# Changing a nanobody against a Bradyrhizobium SgcJ/EcaC family oxidoreductase

The target, an SgcJ/EcaC family oxidoreductase from Bradyrhizobium: MSVSIAQAGPKEDAARLVERWSKAFADADLDGIVSLYAPEATMIGTFGKVVMTKPEQIRKYFEATILNSRPNTVALQSAETLLIDERTVVLAGFDTISGVMKDGQPYSSVGRVTFVIAKQGSDWKIVHLHRSPLPKT

The starting nanobody: QVQLVESGGGLVQAGGSLRLSCAASRSVRFIARMGWYRQAPGKQRELVADIFIDGYIDYADSVKGRFTIARDNAKNTAYLQMNSLKPEDTAVYYCNALLDGRNYDDLWGQGTQVTVSS

Here is the predicted structure of the unmutated complex.
């Protein structure tokens, strides 16, 4: 009888990708952020009117969000994962992006986020990200 | 606490040009959308132009081809270049901005008078 060491499944792999995304964003690592997206990935920003379809559009969007601030923390909360198949996972949740602006004032940005994450060869990549604002209460 | 600081209005002859600017009064993370609305006496306030952080731009039909909106994200500032001005462009121009932050604040400037004489 052999003891099998179970490999992490698609849901765990997708969650680790989102952790890498969160860290890259918190580090303001634009190359790191963009590298996690598939070349054909699409993205809609929180107040966006454009579906971004090119890596350069995605890079410019994130660049604009850090020009006058430095994120310290990117926390994904209440996330749920849906296994579509062994190579495709949907992860949806709420995020809080916190940090400081150039003048030292703190900021916090809360949003609703959906990642569609797919395995491309041996690597998991973001193929779609949609973030929308949290409704006011 | 954040306020919009407007400048650039005034009196100009028909066919002339003006450049409006609108800047956040202090550092903000970023501005999701900036733009101008205008209101002439006895008229409803109408959109003139706005520009989103993702590059989307919208113009009122009445100003297309004559007005150009742009933004400088590093300065949290937007500019409205108004060319080929007509008397019907006479109005108070209000800067409007949507900030990305807690509660996604929607801010209005105090307004800038633009008067176009024939």
């Amino acid at each position: 009888m052999s003891v099998s060491i179970a490999q992490a499944g698609p849901k765990e792999d997708a969650a680790r990708l989102v952790e890498r995304w969160s860290k890259a964003f918190a580090d303001a690592d634009l190359d790191g952020i963009v590298s996690l997206y598939a070349p054909e990935a699409t993205m809609i920003g929180t107040f966006g009117k454009v579906v971004m379809t090119k890596p350069e559009q995605i890079r410019k969007y994130f660049e604009a969000t850090i020009l006058n601030s430095r994120p310290n923390t990117v926390a994904l909360q209440s996330a749920e994962t849906l296994l579509i198949d062994e190579r495709t996972v949907v992860l949806a949740g709420f995020d809080t992006i916190s940090g400081v602006m150039k003048d030292g004032q703190p900021y916090s940005s809360v949003g609703r986020v959906t990642f569609v994450i797919a395995k491309q060869g041996s690597d998991w990549k973001i193929v779609h990200l949609h973030r929308s604002p949290l409704p006011k209460t | 606490q954040v306020q919009l600081v407007e400048s650039g209005g005034g009196l100009v002859q028909a066919g002339g040009s003006l450049r409006l600017s609108c800047a956040a009064s202090r550092s903000v993370r970023f501005i999701a959308r900036m733009g101008w609305y205008r209101q002439a006496p006895g008229k409803q306030r109408e959109l003139v132009a706005d520009i989103f952080i993702d590059g989307y731009i919208d113009y009122a039909d009445s100003v297309k081809g004559r007005f150009t909106i742009a933004r400088d994200n590093a300065k949290n500032t937007a500019y409205l270049q108004m060319n080929s001005l007509k008397p019907e462009d006479t109005a108070v121009y209000y800067c409007n901005a949507l900030l990305d932050g807690r509660n996604y604040d929607d801010l209005w400037g105090q307004g800038t008078q633009v008067t176009v004489s024939s």

At the starting site, the binder's CDR1 loop lies against target Phe47, Thr65, Asp103 and Tyr107. Its CDR2 meets the target loop from Gly48 to Val50 and the helical residues Tyr61 and Ala64. Numbering is sequential along each chain, with no antibody scheme applied.

All structures and shifts in binding here come from computation, not experiment. Each mutant is made from, and compared with, the best design so far, called the template.

1. What do Arg29→Phe in CDR1 and Phe52→Tyr in CDR2 do together? Prediction: the modelled interaction gets stronger, and both changes enter the template. Phe29 keeps the arginine's contact with target Tyr107 and adds target Phe25, while Tyr52 rests on target Lys49 as phenylalanine did. A ring plausibly suits the aromatic neighbours of position 29, but neither change can be credited alone.

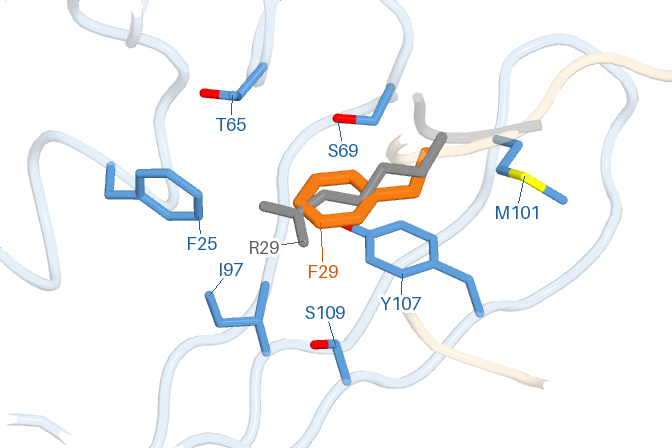
Arg29→Phe near target Phe25, Ile97 and Tyr107, with the old side chain gray, the new one orange and target residues blue. The close-ups each come from a single predicted structure, whose polar contacts are dashed; a bond that most other predictions lack is treated as absent in the text.

2. How does the binder fare with Ser27→Arg in CDR1 and Asp54→Phe in CDR2? Prediction: affinity is expected to fall sharply. In the template, Ser27 touches target Asp103, while Asp54 fits against target Gly48, Val50 and Tyr61 and hydrogen-bonds to the backbone of Lys49 and Val50. The mutant cannot be placed reliably. One likely cause is that a phenyl ring cannot make those bonds.

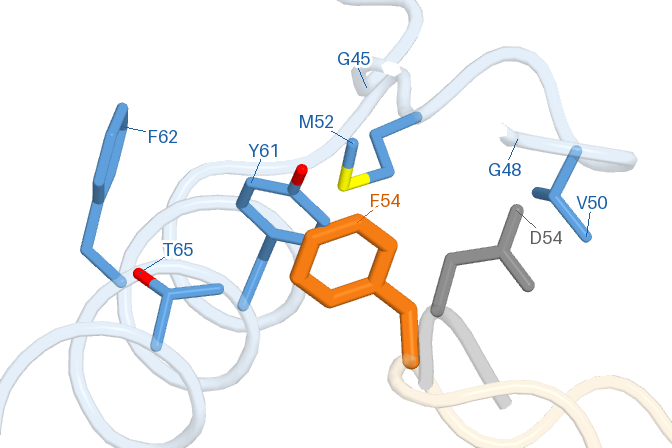
Asp54→Phe, laid onto the template's pose, near target Gly48, Val50 and Tyr61.

3. What about two aliphatic side chains, Phe29→Ile and Asp54→Leu? Prediction: the modelled interaction gets much weaker, with no dependable pose. Isoleucine removes the ring that lay against target Phe25 and Tyr107. Leucine is close to aspartate in shape but has no oxygens to offer the target backbone. Either loss could matter.

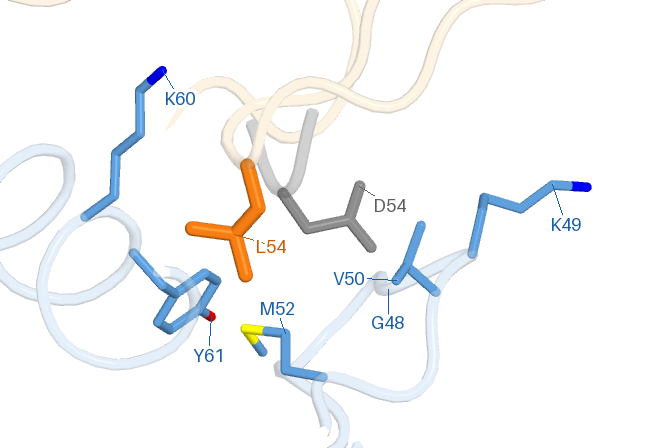
Asp54→Leu, laid onto the template's pose, near target Lys49, Val50 and Tyr61.

4. What follows from Leu98→Gln in CDR3? Prediction: this is expected to reduce affinity. Leucine packs against target Phe47, which glutamine only grazes. A polar amide is probably a poorer cover for this hydrophobic loop residue.

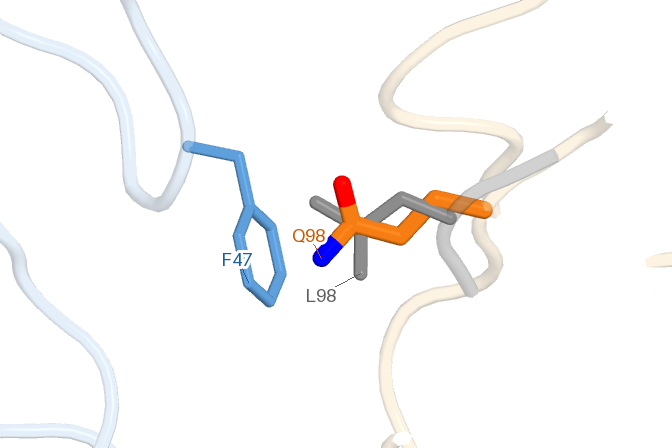
Leu98→Gln beside target Phe47.

5. Suppose two charges go, through Arg26→Ser in CDR1 and Asp100→Asn in CDR3? Prediction: a far weaker modelled interaction. Arg26 forms a salt bridge with target Asp103 and touches Gln105, whereas serine holds no lasting contact. Asp100 lies on target Phe47, hydrogen-bonds to Ser109 and pairs with Arg131, whereas asparagine merely brushes target Tyr107. Binder Tyr104 also stops packing against target Lys136. The lost charge pairs are a likely cause, though their shares cannot be separated.

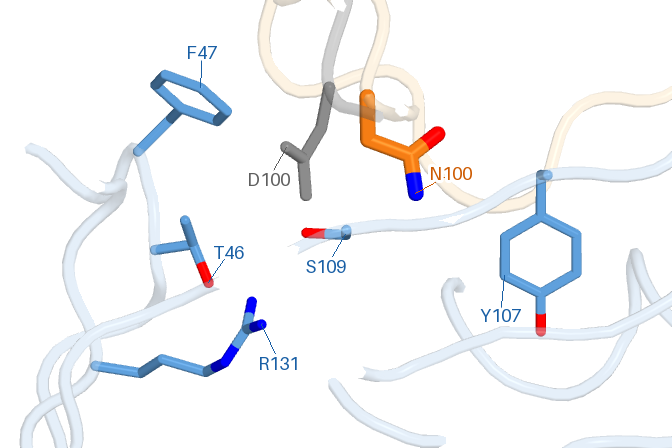
Asp100→Asn among target Phe47, Tyr107, Ser109 and Arg131.

6. Where do Tyr52→Phe and Tyr56→Asn, both in CDR2, lead? Prediction: the pair is expected to reduce affinity. Both positions still touch target Lys49, and Asn56 still reaches target Val50. Binder Asp58 gains a salt bridge to target Lys49, while binder Tyr104 loses its packing on target Lys136. The missing hydroxyl at 52 or the smaller surface at 56 may outweigh the new bridge.

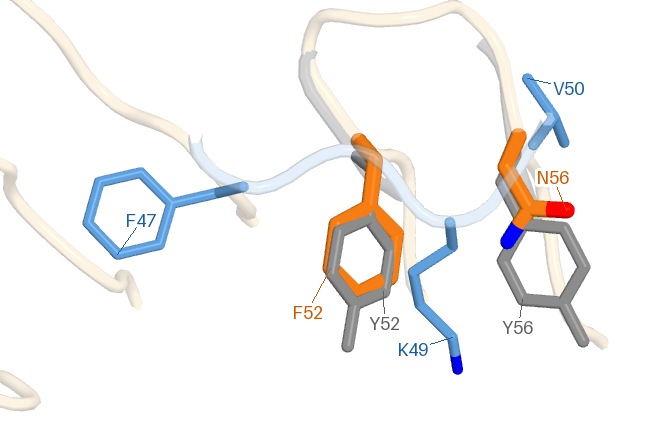
Tyr52→Phe and Tyr56→Asn near target Phe47, Lys49 and Val50.

7. What is the effect of Arg102→Pro in CDR3? Prediction: it is expected to enhance affinity, and Pro102 joins the template. Either residue only skims target Ser108, so the local contacts do not explain the gain. Elsewhere, binder Ile53 picks up target Thr65. Proline restricts the backbone and might steady the loop in a useful shape, but that is conjecture.

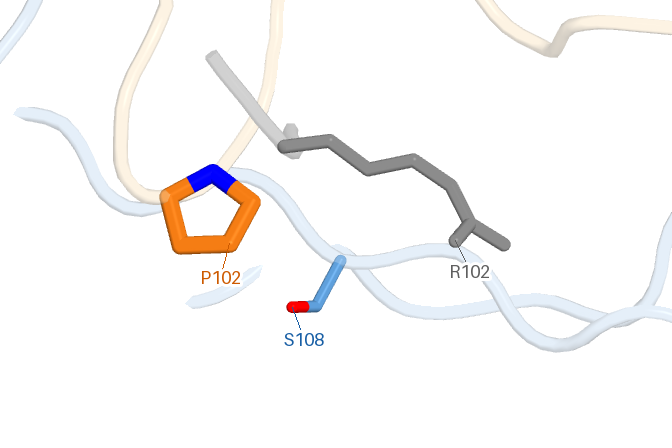
Arg102→Pro beside target Ser108, with the old binder laid onto the new pose.

8. How does Arg26→Tyr play out? Prediction: the modelled interaction gets weaker. The salt bridge to target Asp103 gives way to a glancing contact, although binder Asn73 gains target Ala64. This single change suggests that the acidic target loop prefers a positive partner to a neutral ring.

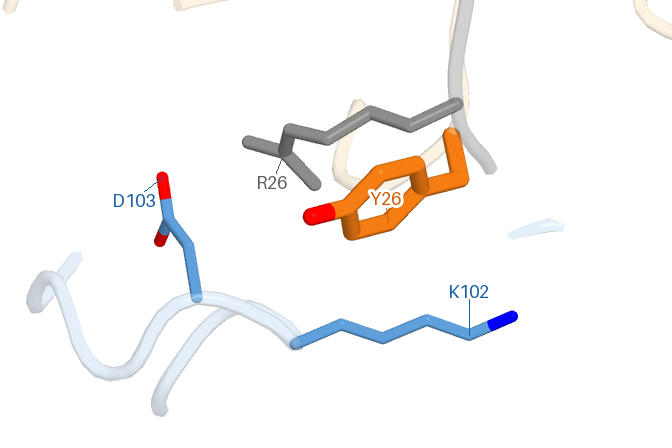
Arg26→Tyr near target Lys102 and Asp103, with the old binder laid onto the new pose.

9. And Tyr104→Asp in CDR3? Prediction: expected affinity drops. Tyrosine lies against target Phe47, Pro133 and Lys136 and hydrogen-bonds to the backbone of Leu134. Aspartate keeps only the bond from its own backbone to target Lys136 and adds a salt bridge there, while binder Asp105 loses its bridge to that lysine. Binder Phe30 gains target Phe47, but on balance the mutant seems to swap one charge pair for another and give up a well-fitted ring.

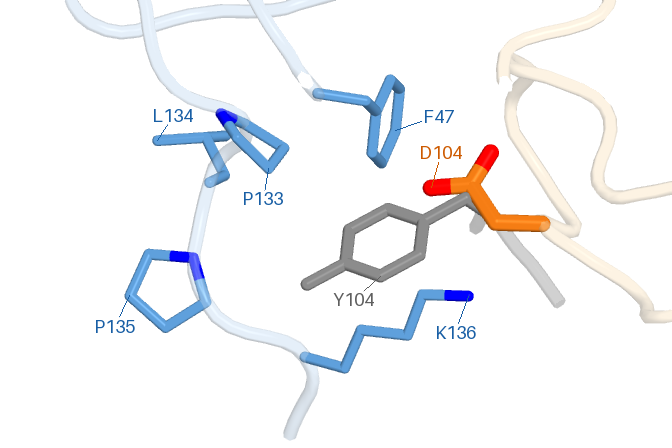
Tyr104→Asp near target Phe47, Pro133, Leu134 and Lys136.

10. What happens with Tyr52→Thr? Prediction: the modelled interaction weakens greatly. Threonine still touches target Lys49, but binder Ile53 loses target Thr65 and binder Asp54 loses target Tyr61. The large ring may therefore help hold its CDR2 neighbours against the target helix.

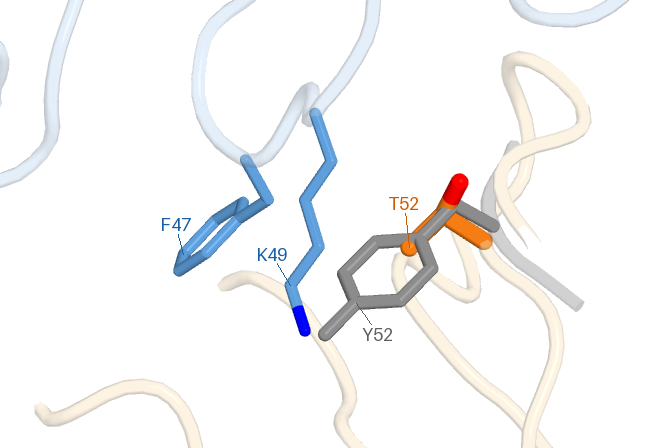
Tyr52→Thr beside target Phe47 and Lys49.

11. What comes of pairing Arg26→Leu with Tyr56→Glu? Prediction: this is expected to reduce affinity severely, and no trustworthy pose emerges. Leucine cannot form the salt bridge with target Asp103. Glutamate could in principle pair with target Lys49, but it lacks the flat ring that covers that lysine and Val50. Both changes may contribute.

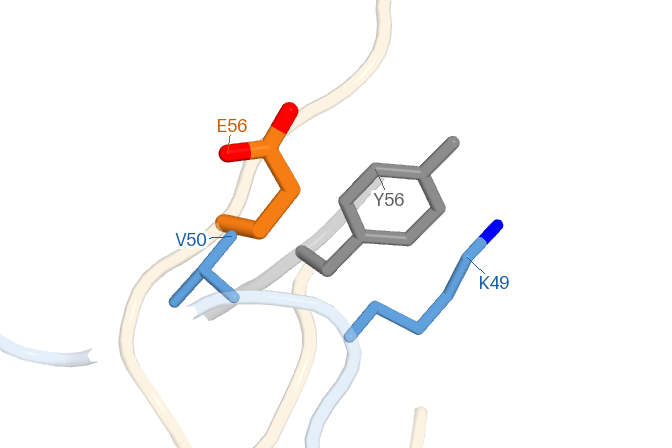
Tyr56→Glu beside target Lys49 and Val50.

12. How about Tyr56→Asp with Tyr104→Thr? Prediction: a much weaker modelled interaction. The mutant's position is too uncertain to read contacts from. In the template, Tyr56 covers target Lys49 and Val50, and Tyr104 covers target Phe47, Pro133 and Lys136. Short polar side chains probably cannot fill the same space.

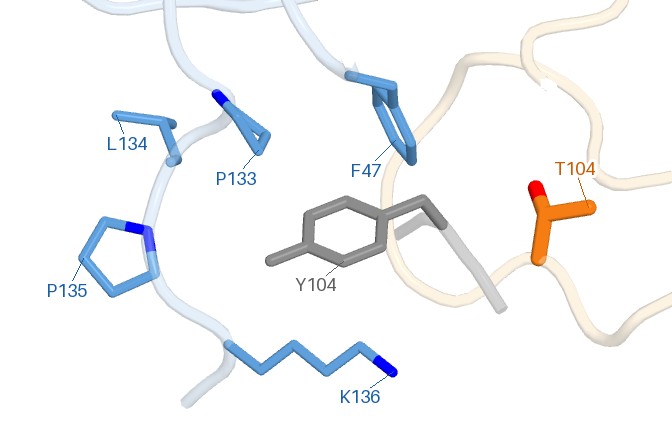
Tyr104→Thr near target Phe47, Pro133 and Lys136.

13. Which way do Ser27→Asn and Phe29→Met move things? Prediction: the modelled interaction gets weaker. Ser27 now only grazes target Met101, Lys102 and Asp103, while asparagine settles against Lys102. Methionine keeps target Phe25 and Tyr107 but trades Ile97 for Ser69 and Met101. Binder Asn73 gains target Ala64, and binder Ile53 loses target Thr65. A rigid ring may fit here better than a flexible chain that touches more residues, though the change at 27 clouds the comparison.

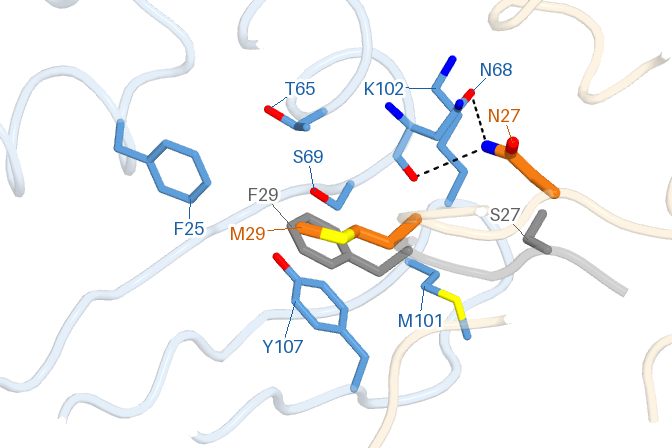
Ser27→Asn and Phe29→Met near target Phe25, Met101, Lys102 and Tyr107.

14. What should we expect of Tyr56→Gln with Leu98→Val? Prediction: a large reduction in computed affinity. Glutamine still meets target Lys49 and Val50, but valine, shorter than leucine, loses target Phe47. Binder Ile53 and Asp54 part from target Thr65 and Tyr61, respectively. New contacts from binder Phe30 to target Phe47 and binder Asn73 to target Ala64 apparently do not compensate.

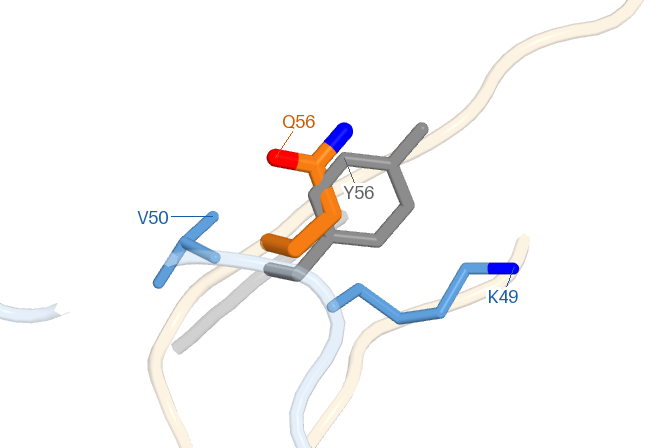
Tyr56→Gln beside target Lys49 and Val50.

15. What do Phe30→Tyr in CDR1 and Leu98→Tyr bring? Prediction: the modelled interaction gets far weaker. Tyr30 keeps target Thr65, adds Phe47 and hydrogen-bonds to Tyr61. Tyr98 stays on target Phe47, and binder Asn73 gains target Ala64. However, binder Ile53 loses target Thr65, and binder Tyr104 loses its packing and backbone bond with target Lys136. Extra bulk around target Phe47 may displace these neighbours.

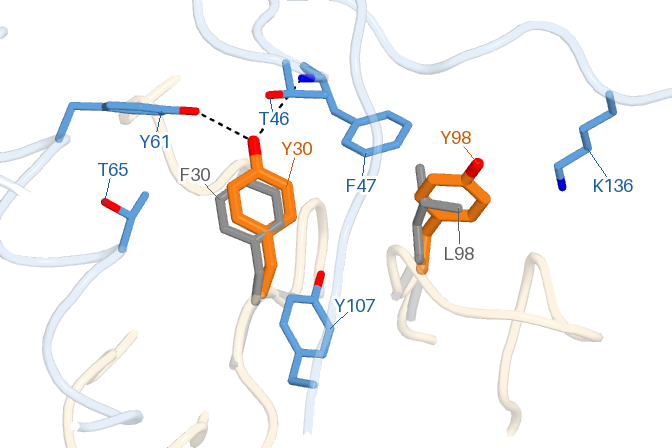
Phe30→Tyr and Leu98→Tyr near target Phe47, Tyr61, Thr65 and Lys136.

The best design is mutant 7, carrying Arg29→Phe, Phe52→Tyr and Arg102→Pro: QVQLVESGGGLVQAGGSLRLSCAASRSVFFIARMGWYRQAPGKQRELVADIYIDGYIDYADSVKGRFTIARDNAKNTAYLQMNSLKPEDTAVYYCNALLDGPNYDDLWGQGTQVTVSS

Its modelled interaction is far stronger than that of the starting nanobody, and its interface is predicted with moderate confidence.

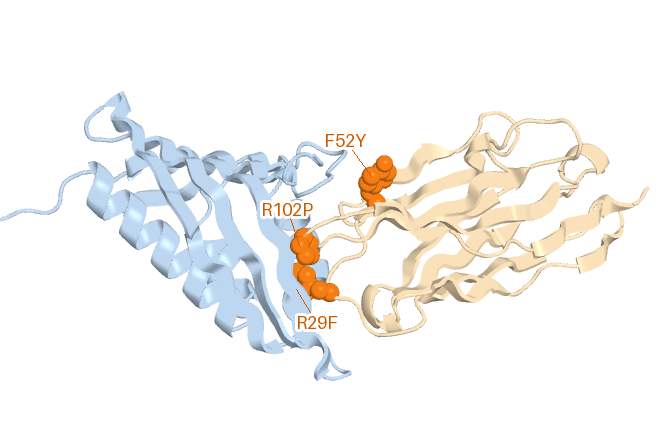
The final complex, with the target pale blue, the binder pale orange and the side chains that differ from the start as orange spheres.

What, then, does this target want? The predictions favor a binder with aromatic rings at three patches: Phe29 against target Phe25, Ile97 and Tyr107; Tyr52 and Tyr56 along target Lys49; and Tyr104 against target Phe47, Pro133 and Lys136. They also favor a medium-sized hydrophobe, Leu98, on target Phe47, a positive Arg26 opposite target Asp103, and proline at 102.

The polar anchors appear to be binder Asp54 on the target backbone at Lys49 and Val50, and binder Asp100 at target Ser109 and Arg131. The evidence for these, as for positions 29 and 56, comes only from paired changes.

The predictions disfavor shrinking the interface rings, neutralizing the anchoring charges and crowding target Phe47. A new salt bridge or hydrogen bond is no assurance of a predicted gain when existing packing is lost along with it.